# Minibinder variants against a DUF5028 domain protein

The target was a DUF5028 domain-containing protein from Agathobacter rectalis.

Target sequence: MQVLGYELVDTKELYDRYNMGEVEEYALKNTPFYCLLKIRFYNNDCDMGEQGGLMLSRYSLVGDNYMSMVSENVFCTMYPDMPGISFSLRQGTSMELELPYPITRNEGRTKSDMEEKAPMLEISEFPNRKVLKAG

Starting binder sequence: RSRVERLLEDLAIMIDELLEAIKEDNSKEHRVYYRRQLFKADELAKNIANKPDLSDDQRKVLDILEEFLSFLEAIIDDADRRDREQ

This is the structural model for those sequences.
């Protein structure tokens, strides 16, 4: 698994980009923008099967004062041909995805703050915490 | 097969993995990690609860899984309390 970068996208722009309809004022107040985390997944050596595949709910986007879980609804809209946020990757292949992380409203954390200090992807596997830097 | 069923399966897997980890080692330093995993599972449960196509049977399954989450949190809270009393 490799983080390739990230893009910060206003919620309205993201909805327009993927034809998600109009953004309600309530949604804009709660989630002013998303972080699209660009990531490459690999399956070099194992048969993932339907049960042993990737589960994106295990990962989180983290920074100094925030943690975000991937938006399943936005992800499924971006990738309608995929089974959801739990999927298998055929052995010997790779794929690149953009993972949509909603960033909640916080007066002490702006879009500019995240441009200056890149987020990290926490892939924590017990017992060791692991993070992958986006920038 | 549905998105809801896939999410319920994911939640059940996360709970089972957390239970097995707690049974193996519930030390203070590991409980910090377990609380982070509980937060992730709780966020997933909230996402499932808000699905417009959530059936009555699926709601019952979710309720059971949320009871397990509460149980795991109580185990962690009890261990933290015991450590403070020493």
């Amino acid at each position: 698994m490799q983080v390739l970068g990230y893009e910060l996208v206003d919620t309205k722009e993201l909805y327009d980009r993927y034809n998600m309809g109009e953004v309600e004022e309530y949604a804009l107040k709660n989630t002013p923008f998303y972080c699209l985390l660009k990531i490459r997944f690999y399956n070099n050596d194992c048969d993932m099967g339907e049960q042993g595949g990737l589960m994106l709910s295990r990962y989180s986007l983290v920074g100094d004062n925030y943690m975000s879980m991937v938006s399943e609804n936005v992800f499924c809209t971006m990738y309608p041909d995929m089974p959801g946020i739990s999927f298998s990757l055929r052995q010997g292949t790779s794929m690149e995805l953009e993972l949509p992380y909603p960033i909640t409203r916080n007066e002490g954390r702006t879009k500019s703050d995240m441009e200056e200090k890149a987020p990290m992807l926490e892939i924590s596997e017990f017992p060791n915490r692991k993070v992958l830097k986006a920038g | 097969r549905s998105r809801v069923e896939r999410l319920l399966e994911d939640l059940a897997i996360m709970i089972d993995e957390l239970l097995e980890a707690i049974k193996e080692d519930n030390s203070k330093e590991h409980r910090v990690y377990y609380r982070r995993q509980l937060f992730k599972a709780d966020e997933l449960a909230k996402n499932i609860a808000n699905k417009p196509d959530l059936s009555d049977d699926q709601r019952k399954v979710l309720d059971i899984l949320e009871e397990f989450l509460s149980f795991l949190e109580a185990i962690i809270d009890d261990a933290d309390r015991r450590d403070r009393e020493q």

The structures and binding effects described here are presumably sensible estimates, but all were computed and none was measured.

## 1. Ile13Thr

The binder's Ile13, in helix 1, only grazed the target's Met55 and Arg58. The Ile13Thr variant scored level with the starting design, which remained the current lead. Threonine rested against Met55, and since it is branched like isoleucine, it probably supplied enough surface for this marginal contact.

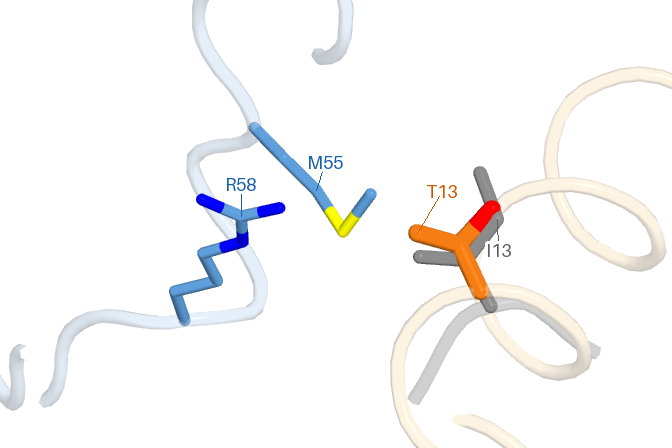
Ile13Thr beside the target's Met55 and Arg58, with the old side chain gray, the new one orange and target residues blue. Here and below, any dashes link polar atoms that lie close in one sampled model; the text counts only contacts that most of the models share.

## 2. Glu20Pro

Glu20Pro replaced a helix 1 residue that had no consistent contact with the target. Predicted binding was essentially unchanged, and the change was not kept. Proline made no contact either, while the binder's Met14 came away from the target's Ser57. Proline usually disrupts helices, and the contacts do not explain why it was tolerated here.

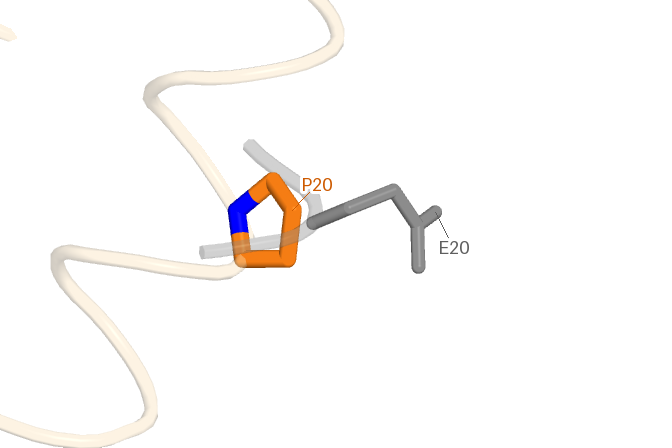
Glu20Pro, with no target residue near enough to be drawn.

## 3. Glu43Met

In helix 2, the binder's Glu43 lay against the target's Met69. Glu43Met was predicted to improve binding and became the current lead. The new methionine leaned on the same residue, and a flexible nonpolar chain probably suits that neighbor better than a carboxylate, which is costly to shield from water. Other contacts shifted too: the binder's Glu17 and His30 reached the target's Phe126 and Pro127, respectively.

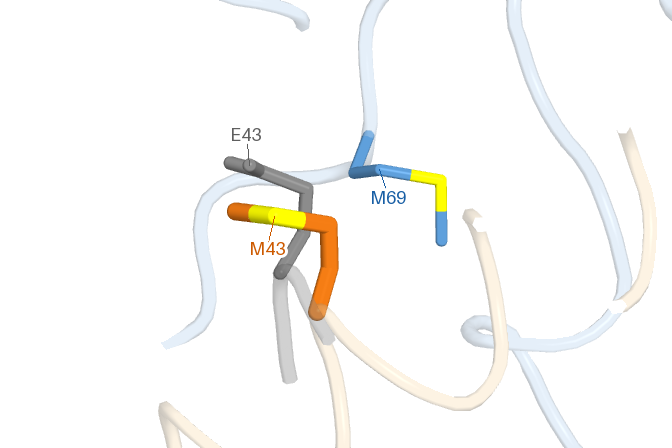
Glu43Met next to the target's Met69.

## 4. Leu44Gln

Leu44Gln altered the next residue of helix 2, which sat against the target's Ser57. The variant scored far below the current lead and was discarded. No reliable binding arrangement emerged, so glutamine's contacts were unknown. Leucine may fill a sheltered space where a polar amide cannot satisfy its hydrogen bonds, or it may help hold the binder's helices together.

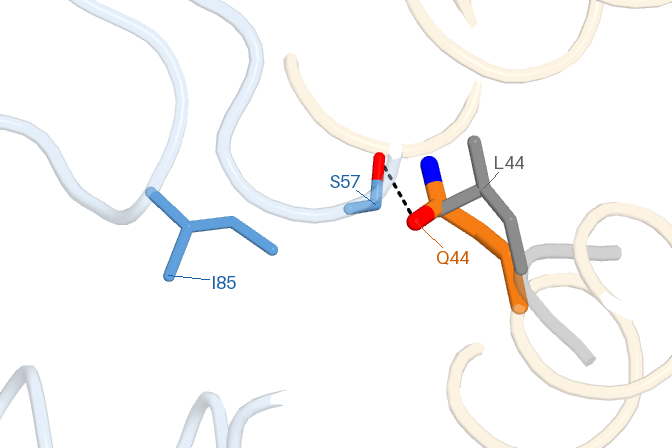
Leu44Gln with the target's Ser57 and Ile85.

## 5. Ile13Val, His30Glu and Tyr33His

The binder's Ile13 touched the target's Met55, while His30 lay on the target's Pro127 and hydrogen-bonded to Asn128. The binder's Tyr33 nestled against the target's Glu122 and the loop from Phe126 to Arg129, bonding to the backbone of Ile123 and Glu125.

Together, Ile13Val, His30Glu and Tyr33His were expected to reduce affinity sharply, and none was kept. The complex could not be modelled with confidence. Both helix 2 changes faced the same target loop, but this variant could not separate their effects from each other or from the valine's.

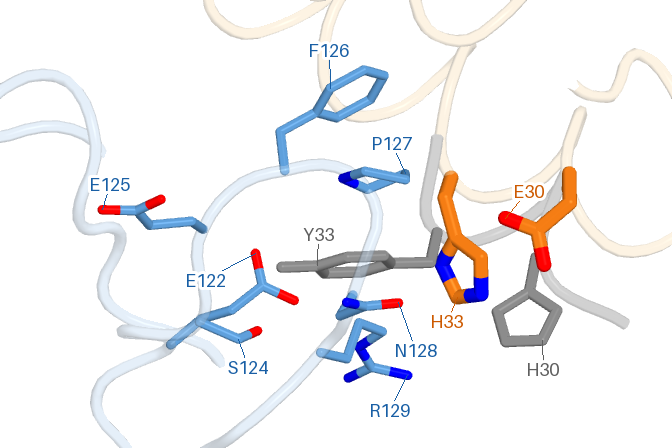
Tyr33His and His30Glu near the target's Glu122 and Ser124 through Arg129.

## 6. Leu7Val, Tyr33Phe and Leu44Arg

This variant shortened the binder's Leu7, which met the target's Ile85, and removed the hydroxyl from Tyr33, beside the target's Phe126 loop. It also put arginine in place of Leu44, next to the target's Ser57. The set was predicted to impair binding severely and was dropped, with no dependable pose to inspect. Leu44Arg was a plausible contributor, given the result with glutamine there, but was not tested alone.

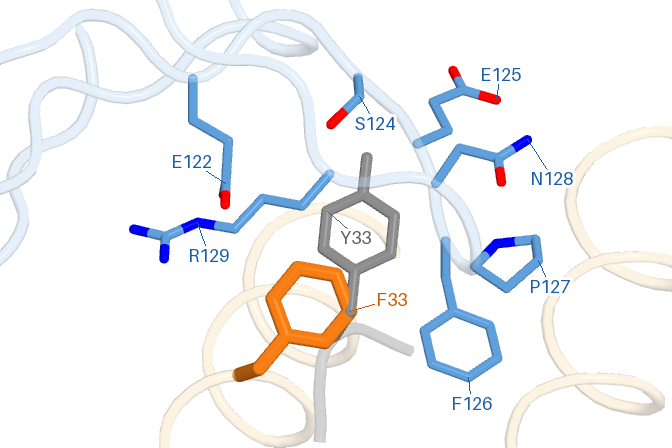
Tyr33Phe near the target's Glu122 and Ser124 through Arg129.

## 7. Glu9Phe, Asp10Glu and His30Glu

The binder's Glu9 had no regular partner, whereas Asp10 touched the target's Met55 and hydrogen-bonded to Ser86. His30 of the binder contacted the target's Pro127 and Asn128. With Glu9Phe, Asp10Glu and His30Glu, the design scored well below the current lead and was set aside. Its placement on the target was uncertain. Sharing His30Glu with variant 5 made that change a suspect, without clearing the other two.

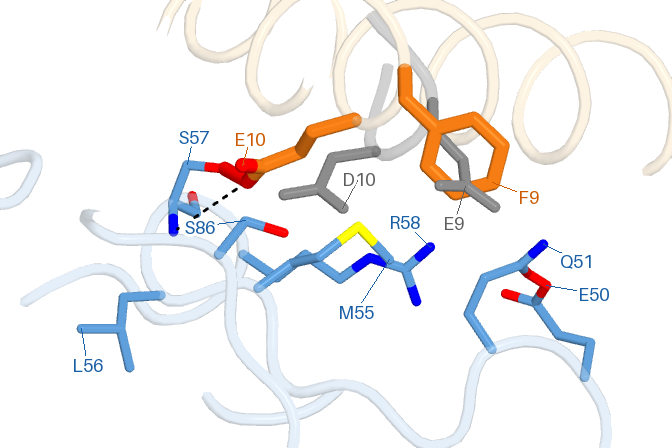
Asp10Glu and Glu9Phe, with target residues including Met55, Ser57, Arg58 and Ser86.

## 8. Arg6Phe, Leu7Ala and Arg36Ala

Arg6Phe and Leu7Ala changed helix 1 residues that rested on the target's Pro83 and Ile85, respectively. Arg36Ala, in helix 2, removed a side chain that formed a salt bridge with the target's Glu122 while lying near the like-charged Arg129.

A large reduction in affinity was expected, so the current lead stood. No trustworthy complex was obtained. The alanines may have stripped away nonpolar packing and a charge pair at once, though no single change could be blamed.

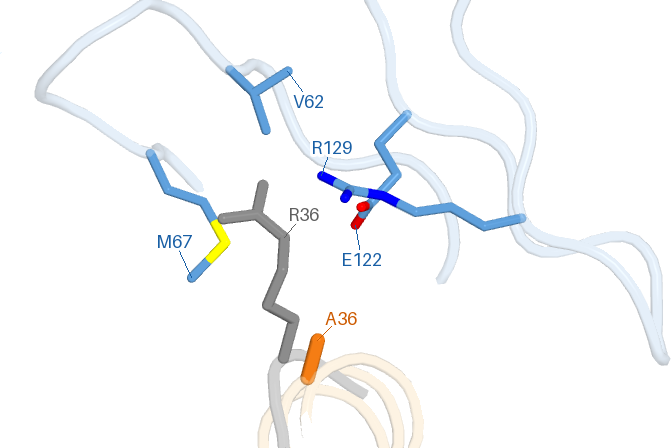
Arg36Ala with the target's Val62, Met67, Glu122 and Arg129.

## 9. Arg36Lys, Lys40Ser and Lys51His

The binder's Arg36 and Lys40 both paired with the target's Glu122. Lys40 also lay along the target's Met67 and Met69 and hydrogen-bonded to Ser60, Ser124 and the Arg58 backbone. The binder's Lys51, in a loop, formed a salt bridge with the target's Glu72.

The combination of Arg36Lys, Lys40Ser and Lys51His scored below the current lead and was not carried forward. Lys36 preserved its salt bridge, but Ser40 kept only the bond to the target's Ser60, and His51 scarcely reached the target's Glu72. Lost reach and charge at positions 40 and 51 could each have contributed.

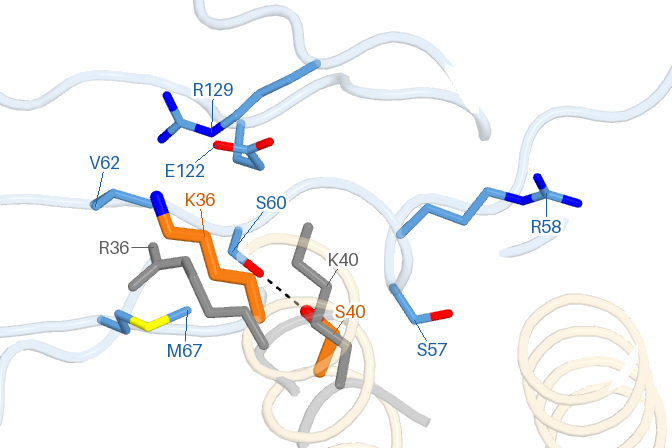
Lys40Ser and Arg36Lys, with target residues including Arg58, Ser60, Met67, Glu122 and Arg129.

## 10. Asp10Ile

Asp10Ile replaced the helix 1 aspartate that touched the target's Met55 and hydrogen-bonded to Ser86. It was expected to enhance affinity, and the variant took over as the current lead. Isoleucine gave up the hydrogen bond but fitted against the target's Met55, Ile85 and Ser86. Covering this largely nonpolar patch was probably worth more than the polar bond. Nearby, the binder's Arg3 gained a salt bridge with the target's Glu72 and a hydrogen bond to Asn73.

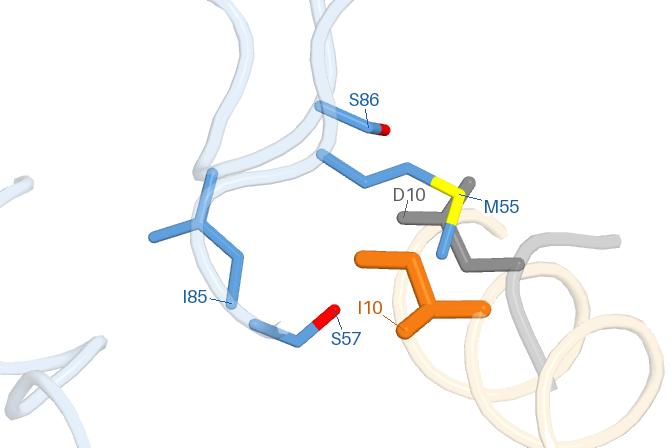
Asp10Ile among the target's Met55, Ser57, Ile85 and Ser86.

## 11. His30Glu

His30Glu was now made alone, at a helix 2 position that rested on the target's Pro127. It was predicted to impair binding substantially and was rejected.

Glutamate did form a salt bridge with the target's Arg129. However, the binder's Tyr33 lost its hydrogen bond to the target's Glu125 backbone, and the binder's Arg6 lost those to the target's Pro83 and Ser86. An exposed charge pair may have been poor compensation for this rearrangement. The result also suggested that His30Glu had contributed to the outcomes of variants 5 and 7.

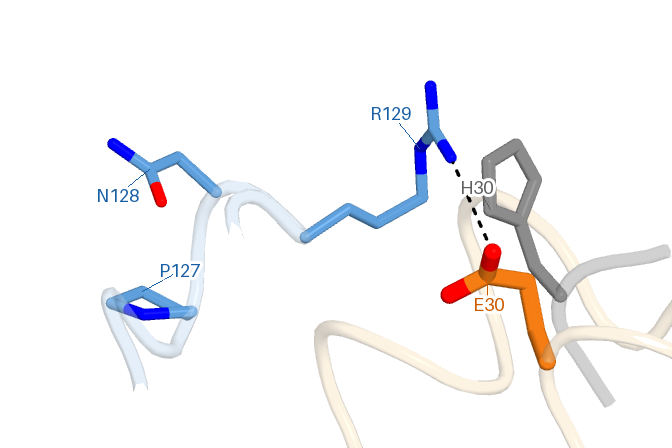
His30Glu beside the target's Pro127, Asn128 and Arg129.

## 12. Arg6Asn, Asn26Leu and Phe39Trp

The binder's Arg6 lay on the target's Pro83 and bonded to the backbone of Pro83 and Ser86. Asn26, in a binder loop, had no lasting contact, and Phe39 in helix 2 touched the target's Met67. Arg6Asn, Asn26Leu and Phe39Trp together scored above the current lead, and all three were carried forward.

Asn6 settled against the target's Gly84 and Ser86, hydrogen-bonding to the backbone of Ile85 and Ser86. Trp39 stayed on the target's Met67, and Leu26 remained out of contact. Elsewhere, the binder's Asn47 gained a hydrogen bond to the target's Glu72, while Lys40 lost its salt bridge to the target's Glu122. A short amide matched to exposed backbone and a broader ring on methionine were both plausible benefits, but neither was isolated.

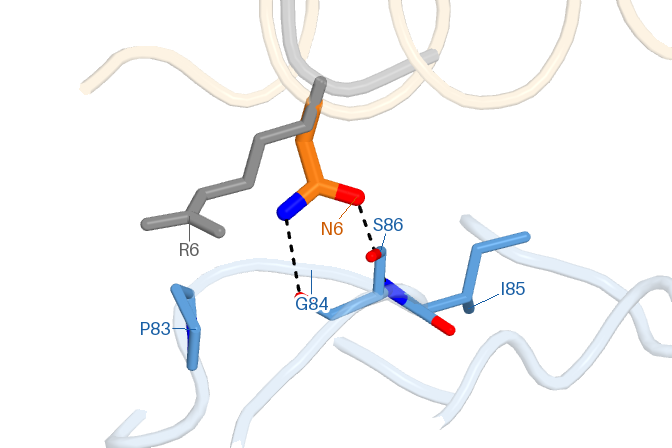
Arg6Asn beside the target's Pro83, Gly84, Ile85 and Ser86.

## 13. Glu24Lys

Glu24Lys reversed the charge of a helix 1 residue with no stable target contact. Expected affinity stayed about the same, as did the current lead. Lysine found no partner either, so charge probably mattered little at this position.

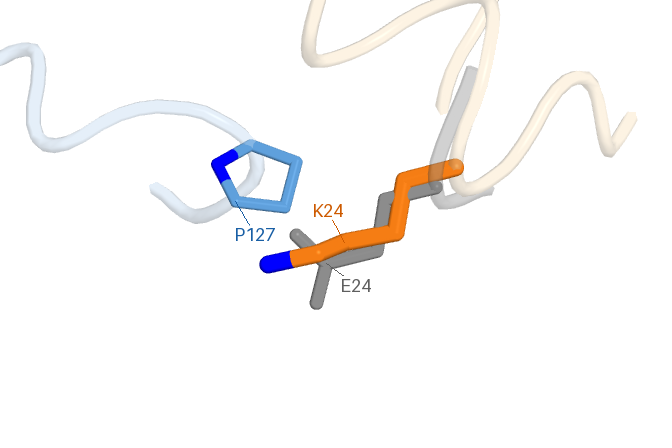
Glu24Lys with the target's Pro127.

## 14. Lys51His

The binder's Lys51 formed a salt bridge with the target's Glu72 and a hydrogen bond to Asn73. On its own, Lys51His scored far below the current lead and was not retained. The prediction settled on no convincing pose. Histidine is shorter and mostly uncharged at neutral pH, so it probably could not maintain these links, consistent with its faint contact in variant 9.

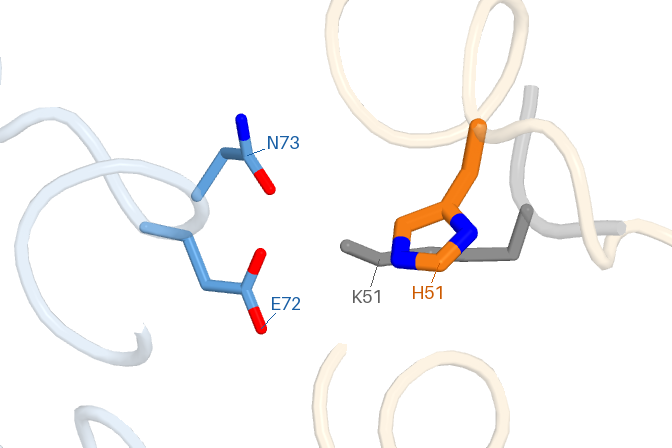
Lys51His near the target's Glu72 and Asn73.

## 15. Met14Tyr, Phe71Tyr and Leu72Ile

The binder's Met14 just brushed the target's Met55 and Ser57, while the binder's Phe71 and Leu72, in helix 3, had no persistent contact. Met14Tyr, Phe71Tyr and Leu72Ile were expected to reduce affinity greatly and were left behind. None of the new side chains engaged the target consistently. So small a loss of contact did not explain the result, although disturbed packing within the binder was possible.

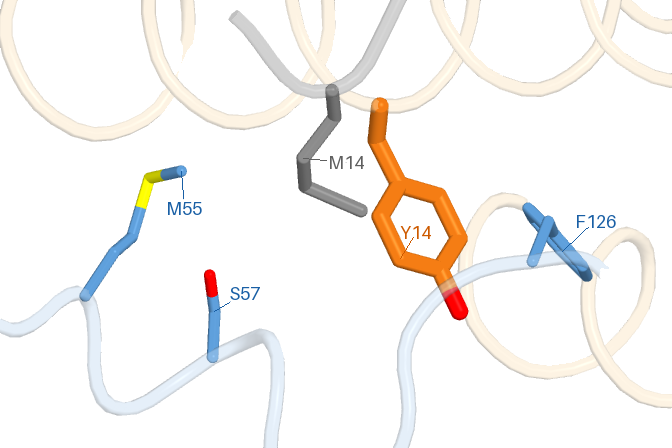
Met14Tyr with the target's Met55, Ser57 and Phe126.

## 16. Lys40Leu

In the current lead, Lys40 lay along the target's Met69 and hydrogen-bonded to Ser60 and the Ser57 backbone. Lys40Leu was predicted to impair binding, so lysine stayed. Leucine contacted the target's Met67 and Met69 but could form no side-chain hydrogen bonds. The binder's Met43 and Asn47 also lost their contacts with the target's Met69 and Glu72, respectively. The site seemed to favor a long chain with a polar tip, which neither leucine nor the earlier serine offered.

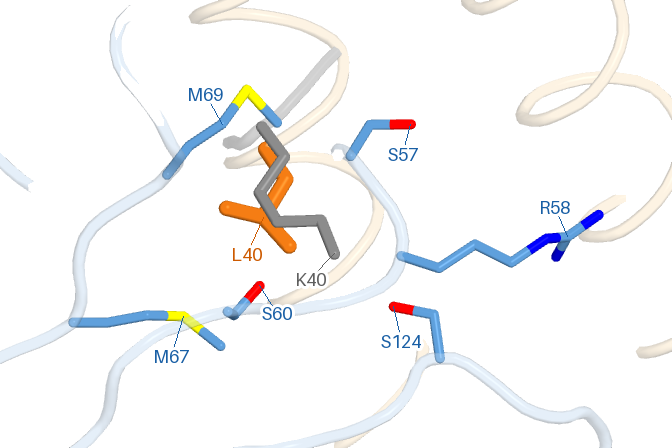
Lys40Leu, with target residues including Ser57, Ser60, Met67 and Met69.

## 17. Ile13Thr, Tyr33His and Asn47Ala

This variant combined Ile13Thr, beside the target's Met55, with Tyr33His, where tyrosine rested on the target's Phe126 and Arg129. Asn47Ala removed a helix 2 hydrogen bond to the target's Glu72. The design scored much below the current lead and was not adopted. Its binding mode was unresolved. Ile13Thr had been neutral in the starting design, which pointed tentatively to the other changes or to the combination.

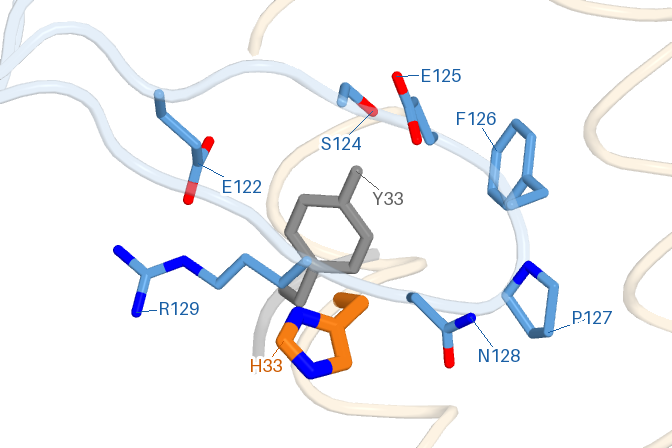
Tyr33His near the target's Glu122 and Ser124 through Arg129.

## 18. Tyr33His

Tyr33His was then made alone, replacing the ring that lay against the target's Phe126 and Arg129. It was predicted to leave binding roughly unchanged, and the current lead was kept. Histidine contacted the target's Glu125 and Phe126, so a smaller aromatic ring apparently sufficed. This made Asn47Ala, or an interaction among the changes, the likelier explanation for variant 17.

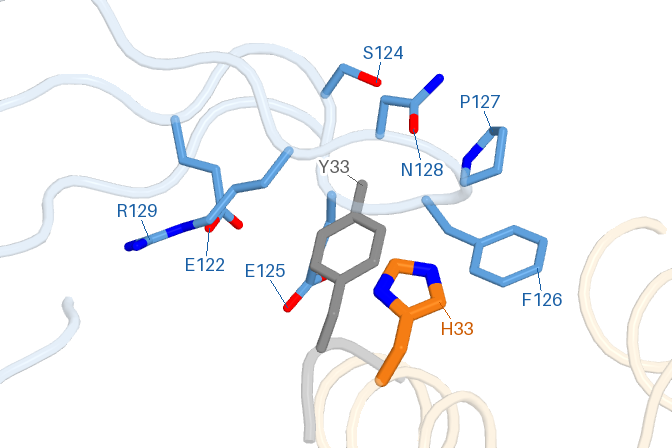
Tyr33His as a single change, near the target's Glu122 and Ser124 through Arg129.

## The final design and what the predictions favored

The best design was variant 12, which carried Arg6Asn, Asp10Ile, Asn26Leu, Phe39Trp and Glu43Met. It scored far above the starting design, and its interface was predicted with confidence.

Final binder sequence: RSRVENLLEILAIMIDELLEAIKEDLSKEHRVYYRRQLWKADMLAKNIANKPDLSDDQRKVLDILEEFLSFLEAIIDDADRRDREQ

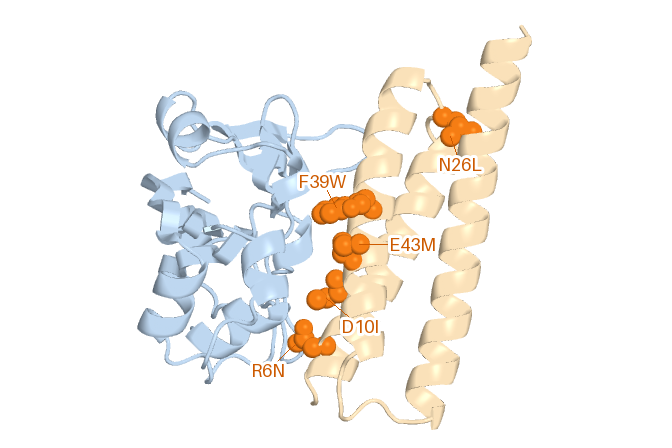
The final complex, with the target pale blue, the binder pale orange and side chains that differ from the start as orange spheres.

The predictions favored nonpolar side chains over acidic ones beside the target's methionines: Ile10 against Met55 and Ile85, and Met43 against Met69. The binder's Leu44 also appeared important. Its Leu7 and Trp39 extended the nonpolar surface onto the target's Ile85 and Met67, although neither was tested alone.

Among polar contacts, the clearest preferences were for the binder's Lys40, reaching the target's Ser57 and Ser60, and Lys51, reaching the target's Glu72 and Asn73. The binder's Arg3 and Asn47 also engaged the target's Glu72, and Asn6 bonded to the target's Ile85 and Ser86 backbone. The binder's Glu17 and Arg36 paired with the target's Arg58 and Glu122, respectively. The target's Phe126 was covered by the binder's Ala21, Tyr33 and Tyr34, with histidine an acceptable substitute at position 33. Binder positions 13, 20 and 24 tolerated the single changes tried.

The predictions argued against glutamate at binder position 30, despite its salt bridge, against polar replacements for Leu44, and against trading Lys40 or Lys51 for shorter, uncharged side chains.